Designing a nanobody against an Algoriphagus PIN domain protein

The target is a PIN domain-containing protein from Algoriphagus: MASSYFLDSDVILDFLLKRLPFNIGAKQIFQLSFNHRVKIFVSSLAITNVHYICTKAVGKEESLLLLEELADLVKILSVGEKEIFSAMKSGFPDFEDAIQHFTALQDSQIEGIITRNTADFRKSKLPIYSPESFLALFK

The starting nanobody, numbered sequentially rather than by an antibody scheme, is: DVQLQESGGGLVQAGGSLRLSCAASGSLDDFVMVGWWRQAPGKEREFVARISIIGSIRLADSVKGRFTISIDSAENTLALQMNRLKPEDTAVYYCFAYDGTSYWGQGTQVTVSS

A model of the two together, with the target as the first chain:
């Protein structure tokens, strides 16, 4: 059974928009997903944010092509009322990061969160990996 | 600036086959995705097929089972093998590459006669 991890939207954007130098680690994470070495989960909130930012960067048509690629590589978790209210009470410095954290908690098989902004998730009850520290698990 | 050049288009009878090629001035292995779009007269450009940098392949439903997309890394060319061609496949076929910027070729005409 492949292990499961939750992925922050910044890492998604690094891959889809080829944001140097961070795109290298992001590609490797998605390669592991494509090869069925890991299961990658993202939030429905991340999908809307990725669409918005990609559209501003590359236009509407290319943005949808990039989302189709992403959809083949990830499982999407719904953000609901429970996640929103938990985030509101959480004391996380960033509200969006709190929502991501509580969304990741929906599935008990999720073993950690992958993000470039590890300090922003220091209140998390799940292990937090940078792309680099996550990839080190697969050496 | 990346240059894309298509070749292999032409006139073919329905049921026949064609192979399109796209040569790129930059390494095809460095693009987030590469692929083929087509535009028939009086219609919008439509997706045909793409390969992503991680090897994932997507084909439009209208061409699944008939078209195959591939990269020859040694020759640095993108190919589209088109089998069992139908008159509805008649279009200008464009090579596309994306590396954070979109690049389009000039197009090659494919005409399928009944």
């Amino acid at each position: 059974m492949a292990s499961s991890y939750f992925l922050d939207s910044d890492v998604i954007l690094d891959f889809l928009l080829k944001r140097l130098p961070f795109n290298i680690g992001a590609k490797q994470i998605f390669q592991l997903s494509f090869n069925h070495r890991v299961k990658i989960f993202v939030s429905s909130l991340a999908i809307t944010n990725v669409h918005y930012i990609c559209t501003k960067a590359v236009g509407k048509e290319e943005s949808l092509l990039l989302l189709e690629e992403l959809a083949d590589l990830v499982k999407i978790l719904s953000v609901g009322e429970k996640e929103i209210f938990s985030a509101m009470k959480s004391g996380f410095p960033d509200f969006e990061d709190a929502i991501q954290h509580f969304t990741a908690l929906q599935d008990s098989q999720i073993e950690g969160i992958i993000t470039r902004n590890t300090a922003d998730f220091r209140k998390s009850k799940l292990p937090i990996y940078s792309p680099e520290s996550f990839l080190a698990l697969f050496k | 600036d990346v240059q894309l050049q298509e070749s292999g288009g032409g006139l073919v009878q329905a049921g026949g086959s064609l192979r399109l090629s796209c040569a790129a001035s930059g390494s095809l292995d460095d693009f987030v995705m590469v692929g083929w779009w087509r535009q028939a007269p009086g219609k919008e450009r439509e997706f045909v097929a793409r390969i992503s940098i991680i090897g994932s392949i997507r084909l439009a439903d209208s061409v699944k089972g008939r078209f195959t997309i591939s990269i020859d890394s040694a020759e640095n060319t993108l190919a589209l093998q088109m089998n069992r061609l139908k008159p509805e496949d008649t279009a200008v076929y464009y090579c596309f590459a994306y590396d954070g910027t979109s690049y389009w070729g000039q197009g090659t005409q494919v005409t399928v006669s009944s």

All structures and binding outcomes here are computed predictions, not measurements.

Step 1. Problem: The starting design is our template, and its CDR3 residue Gly100 only grazes the target's Leu17 and Val58. What does G100D do? Solution: It is predicted to diminish binding sharply, leaving no reliable docked model. The site may lack room for a side chain, or resist a charge beside nonpolar residues.

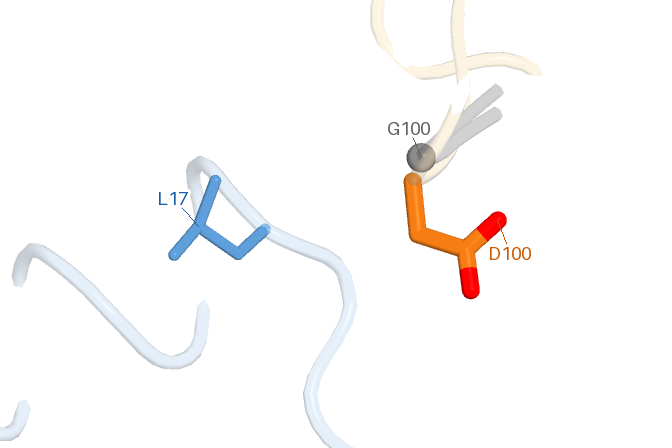
G100D beside the target's Leu17, with the old side chain in gray, the new one in orange and target residues in blue. Only one of the repeated predictions is pictured each time, with dashes for its possible hydrogen bonds; the text counts only contacts that most of the models share.

Step 2. Problem: Next door, the binder's Asp99 brushes the target's Lys18. How does the longer acid of D99E fare? Solution: It scores below the template. Glu99 forms a salt bridge with Lys18, and the binder's Met33, Trp37 and Phe96 gain packing, but its Ile54 loses a backbone hydrogen bond to the target's Gln31. Reaching the lysine may shift the whole nanobody unfavorably.

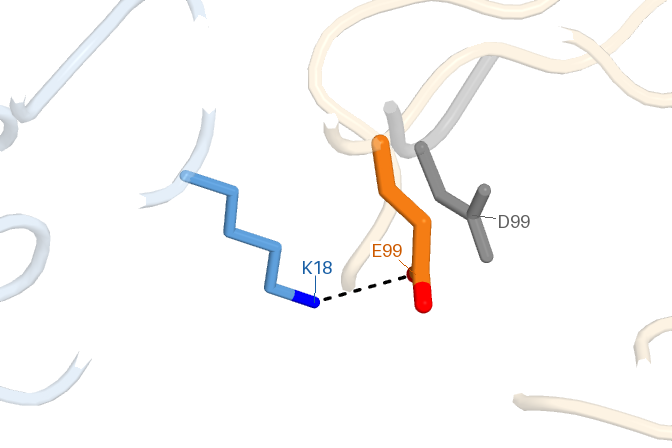
D99E with the target's Lys18.

Step 3. Problem: Ser102 in CDR3 rests against the target's Glu62 and hydrogen-bonds to it. What follows from S102D? Solution: The predicted effect is strongly negative, and the complex cannot be modelled with confidence. A hydrogen-bond donor becomes an acid facing another acid, so repulsion is the likely cause.

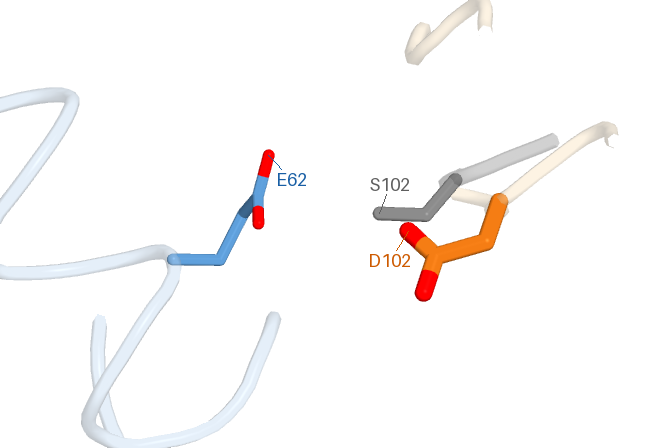
S102D with the target's Glu62.

Step 4. Problem: Arg58 in CDR2 forms salt bridges with the target's Glu68 and Asp72, and a hydrogen bond to the Glu68 backbone. What happens with R58Y? Solution: The variant is expected to be a weaker binder. Tyr58 lies against Glu69 and Asp72 and hydrogen-bonds to the latter. The binder's Arg50 trades its bridges to those acids for one to Glu68, and its Ser56 leaves the target's Phe34. The bulky ring may unsettle its neighbors.

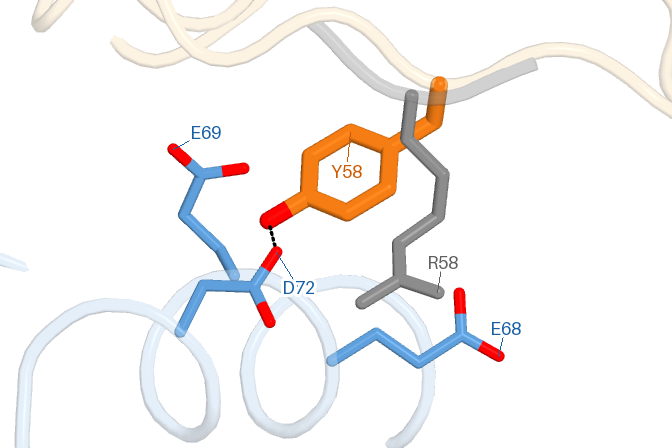
R58Y with the target's Glu68, Glu69 and Asp72.

Step 5. Problem: Gly55 in CDR2 makes only glancing contact with the target's Phe34. What does the aromatic ring of G55Y bring? Solution: The design scores far below the template, with no trustworthy placement on the target. The loop may need glycine's backbone freedom, or the ring may simply not fit.

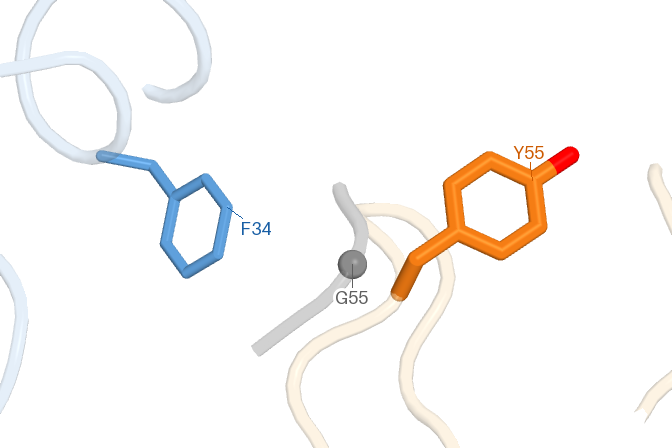
G55Y with the target's Phe34.

Step 6. Problem: Met33 in CDR1 sits against the target's Leu65. How does M33L compare? Solution: It is predicted to bind more tightly and becomes the template. Leu33 keeps the Leu65 contact, and the binder's Phe96 now joins in. The shorter, branched side chain probably lets this hydrophobic cluster settle more snugly.

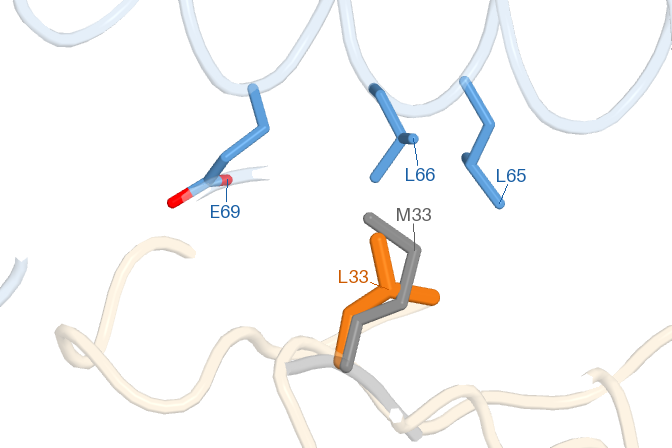
M33L with the target's Leu65, Leu66 and Glu69.

Step 7. Problem: Ser52 in CDR2 hydrogen-bonds to the target's Glu69. What does the positive charge of S52K do? Solution: Predicted binding is much weaker. Lys52 does form a salt bridge with Glu69, but the binder's Ser56 loses its contacts with Glu69 and Phe34, and its Ile54 loses the backbone bond to Gln31. The long side chain seems to pry the loop out of place.

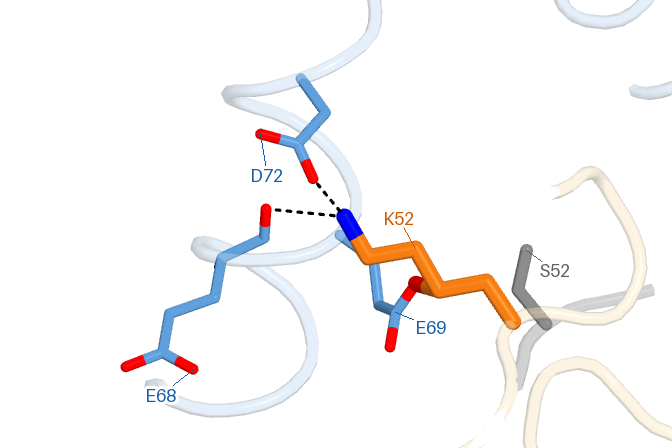
S52K with the target's Glu68, Glu69 and Asp72.

Step 8. Problem: The binder's Ser102 still hydrogen-bonds to the target's Glu62. How does S102R fare? Solution: The predicted effect is negative. Arg102 makes a salt bridge to Glu62 and a hydrogen bond to the Val58 backbone. Elsewhere, the binder's Leu33 slides from Leu65 to Leu66 and Asp99 meets Lys18, while CDR2 loses contacts with Gln31 and Phe34. Making room for arginine apparently costs more than its charge earns.

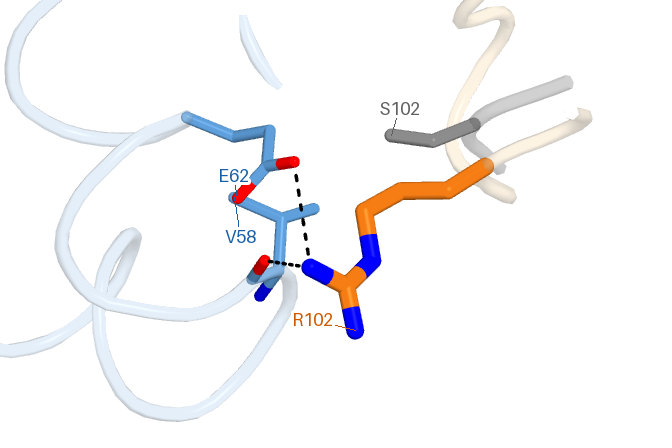
S102R with the target's Val58 and Glu62.

Step 9. Problem: Ser56 in CDR2 touches the target's Phe34 and hydrogen-bonds to Glu69. What changes with S56N? Solution: This edit is predicted to boost binding greatly, and it joins M33L in the template. Asn56 packs against Phe34 and Glu69 and hydrogen-bonds to both Glu69 and Asp72. The amide's modest extra reach likely explains the gain, which comes even though the binder's Arg50 loses its bridge to Glu69.

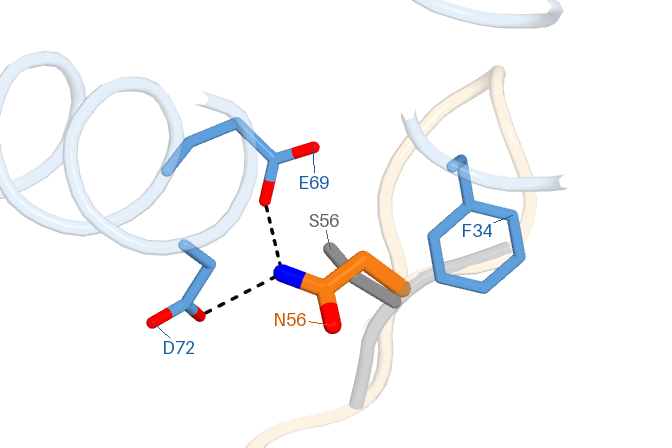
S56N with the target's Phe34, Glu69 and Asp72.

Step 10. Problem: The binder's Ser102 keeps its hydrogen bond to the target's Glu62 in the new template. What does S102D do in this setting? Solution: Again it is expected to be a far weaker binder, and no dependable complex emerges. The edits in other loops presumably do nothing to relieve the repulsion between acids.

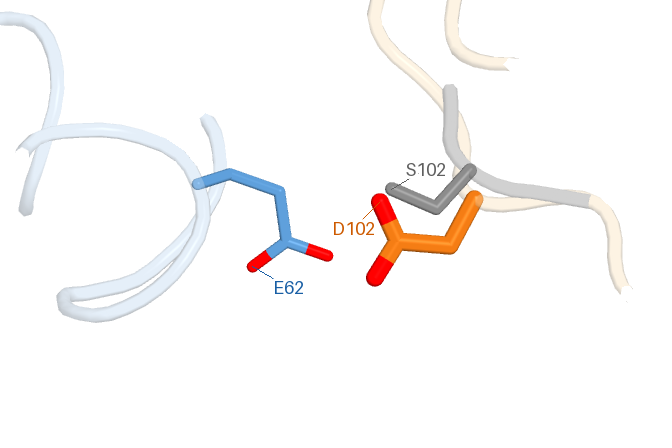
S102D, laid onto the earlier design's pose, with the target's Glu62.

Step 11. Problem: Ile54 in CDR2 nestles among the target's Phe15, Lys27, Phe30, Gln31, Phe34 and Leu73, with its backbone bonded to Gln31. What is the effect of I54K? Solution: The variant scores far below the template, and its position on the target is uncertain. Burying a charge in this largely hydrophobic pocket is probably too costly.

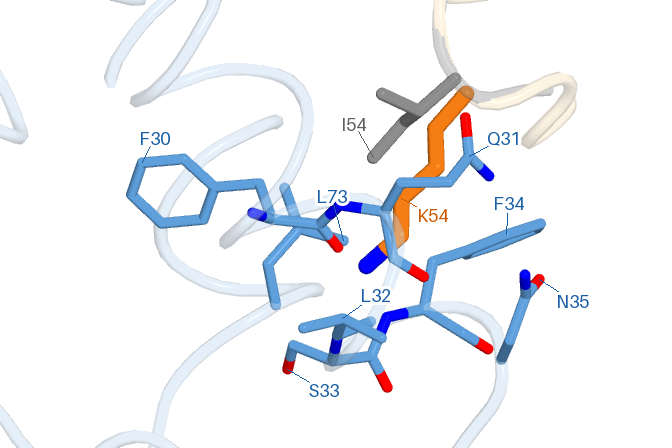
I54K, laid onto the earlier design's pose, with target residues including Phe30, Gln31, Phe34 and Leu73.

Step 12. Problem: The binder's neighboring Ile53 leans on the target's Phe15 and Lys27. How does its isomer do in I53L? Solution: The swap is predicted to diminish binding greatly. Leu53 keeps Lys27 but loses Phe15. Isoleucine branches closer to the backbone, which may suit this spot, though the contact change hardly explains so large a drop.

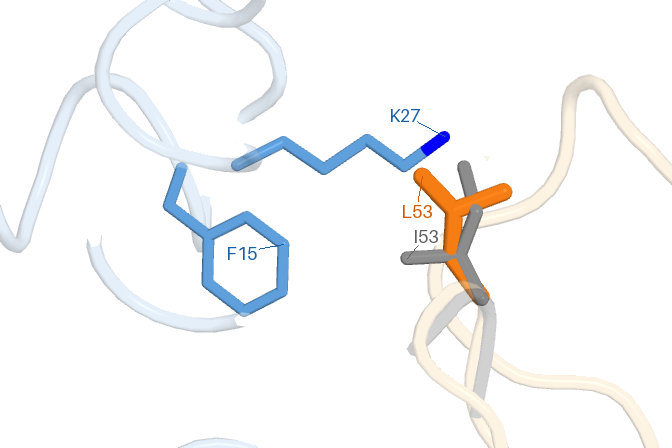
I53L with the target's Phe15 and Lys27.

Step 13. Problem: The binder's Ser102 offers the target's Glu62 both packing and a hydrogen bond. What comes of the nonpolar S102L? Solution: It is predicted to bind more weakly. Leu102 touches Glu62 but cannot hydrogen-bond to it. The binder's Arg50 switches from Glu68 to Glu69 and Asp72, and its Asn56 stops packing against Glu69. Together with the aspartate and arginine results, this suggests a site suited to a small, neutral donor.

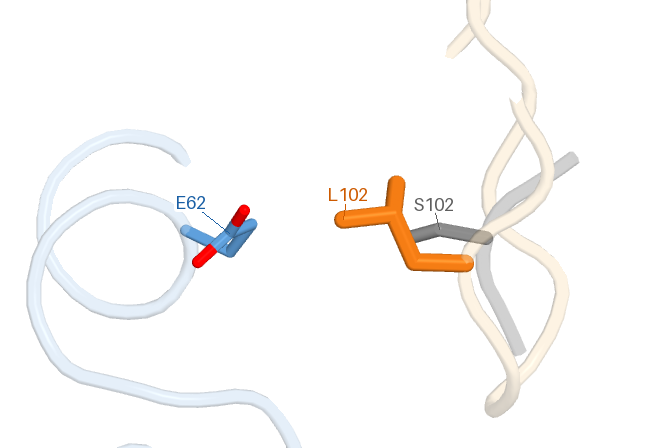
S102L with the target's Glu62.

Step 14. Problem: In the current template, the binder's Arg58 forms a salt bridge with the target's Asp72. What does R58T do? Solution: The predicted effect is roughly neutral, so the template keeps arginine. Thr58 only skims Glu69 and Asp72. The binder's Arg50 gains a bridge to Glu69 and its Leu33 gains packing there, while its Ile54 loses Lys27. The Arg58 bridge looks dispensable, so tyrosine's earlier penalty may owe more to bulk than to lost charge.

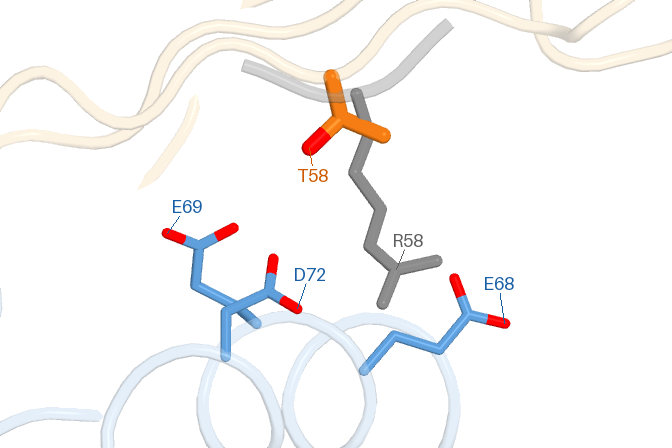
R58T with the target's Glu68, Glu69 and Asp72.

Step 15. Problem: The binder's Ile54 fills the pocket lined by the target's Phe15, Phe30, Gln31, Phe34 and Leu73, and also touches Lys27. How does I54V, one carbon smaller, compare? Solution: It scores above the template and replaces it. Val54 gives up Lys27 but keeps the other contacts, including the backbone bond to Gln31, and the binder's Leu33 now reaches Glu69. Valine may let the nanobody sit a little more comfortably while still filling the pocket.

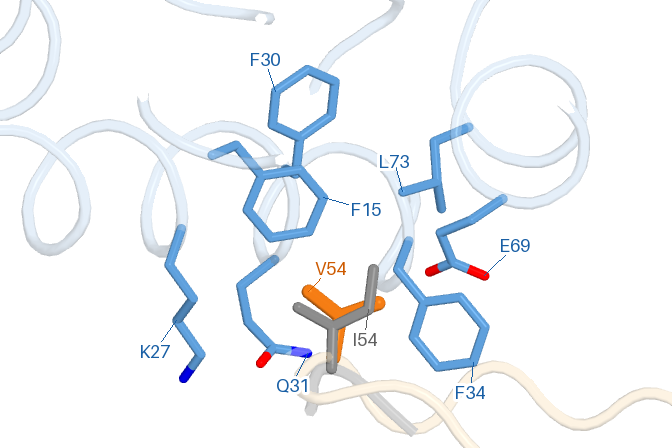
I54V with the target's Phe15, Lys27, Phe30, Gln31, Phe34, Glu69 and Leu73.

Step 16. Problem: The binder's Val54 now contacts the target's Phe15, Phe30, Gln31, Phe34 and Leu73. What happens with V54A? Solution: The variant is expected to be a much weaker binder, so valine stays. Ala54 makes only faint contact with the pocket walls, the backbone bond to Gln31 is gone, and the binder's Ser102 no longer packs against Glu62. A lone methyl group is probably too small to anchor the loop.

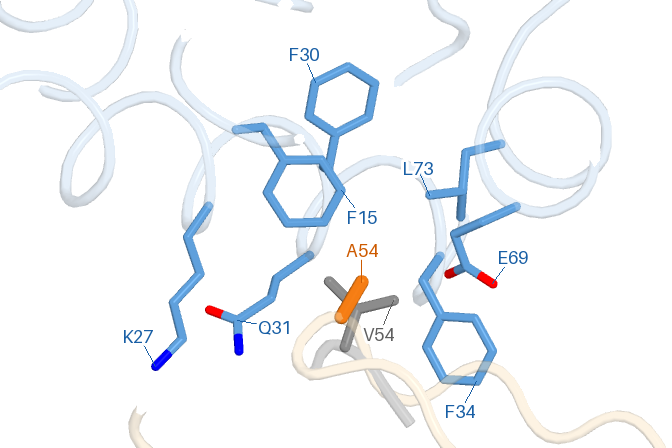
V54A with the target's Phe15, Lys27, Phe30, Gln31, Phe34, Glu69 and Leu73.

The best design overall carries M33L, S56N and I54V, and is predicted to bind far more tightly than the start, with a confidently modelled interface: DVQLQESGGGLVQAGGSLRLSCAASGSLDDFVLVGWWRQAPGKEREFVARISIVGNIRLADSVKGRFTISIDSAENTLALQMNRLKPEDTAVYYCFAYDGTSYWGQGTQVTVSS

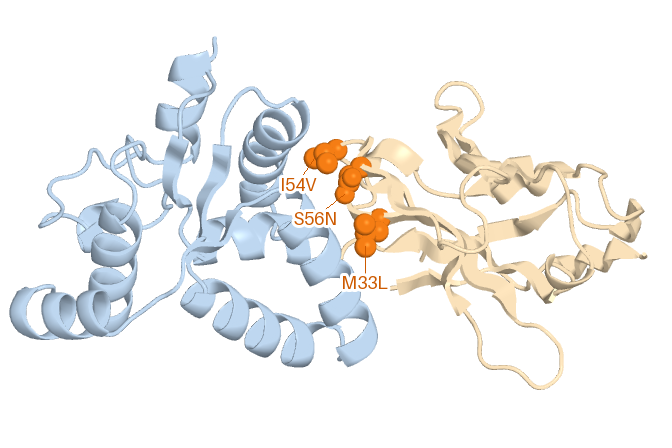
The final complex, with the target in pale blue, the binder in pale orange and the side chains that differ from the start as orange spheres.

What does this target want from a binder? The predictions favor branched hydrophobic side chains of the right size: valine at binder position 54 for the pocket formed by the target's Phe15, Phe30, Phe34 and Leu73, and isoleucine at 53 against Phe15. Leucine at 33 is favored against the target's Leu65, alongside the binder's Trp37 and Phe96. The binder's Tyr98, never varied, contacts Val58, Leu66 and the Leu16 backbone.

For the target's acids, the predictions favor compact, neutral hydrogen-bond donors: Asn56 for Glu69 and Asp72, Ser52 for Glu69, and Ser102 for Glu62. The binder's Arg50 and Arg58 supply salt bridges nearby, though threonine does about as well at 58.

The predictions argue against a charge or an undersized residue at binder position 54, leucine at 53, tyrosine at 55 or 58, aspartate at 100, and an acid or a bulky group at 102. They also discourage lengthening side chains to gain salt bridges: at 52, 99 and 102, each new bridge comes with lost contacts elsewhere and weaker predicted binding.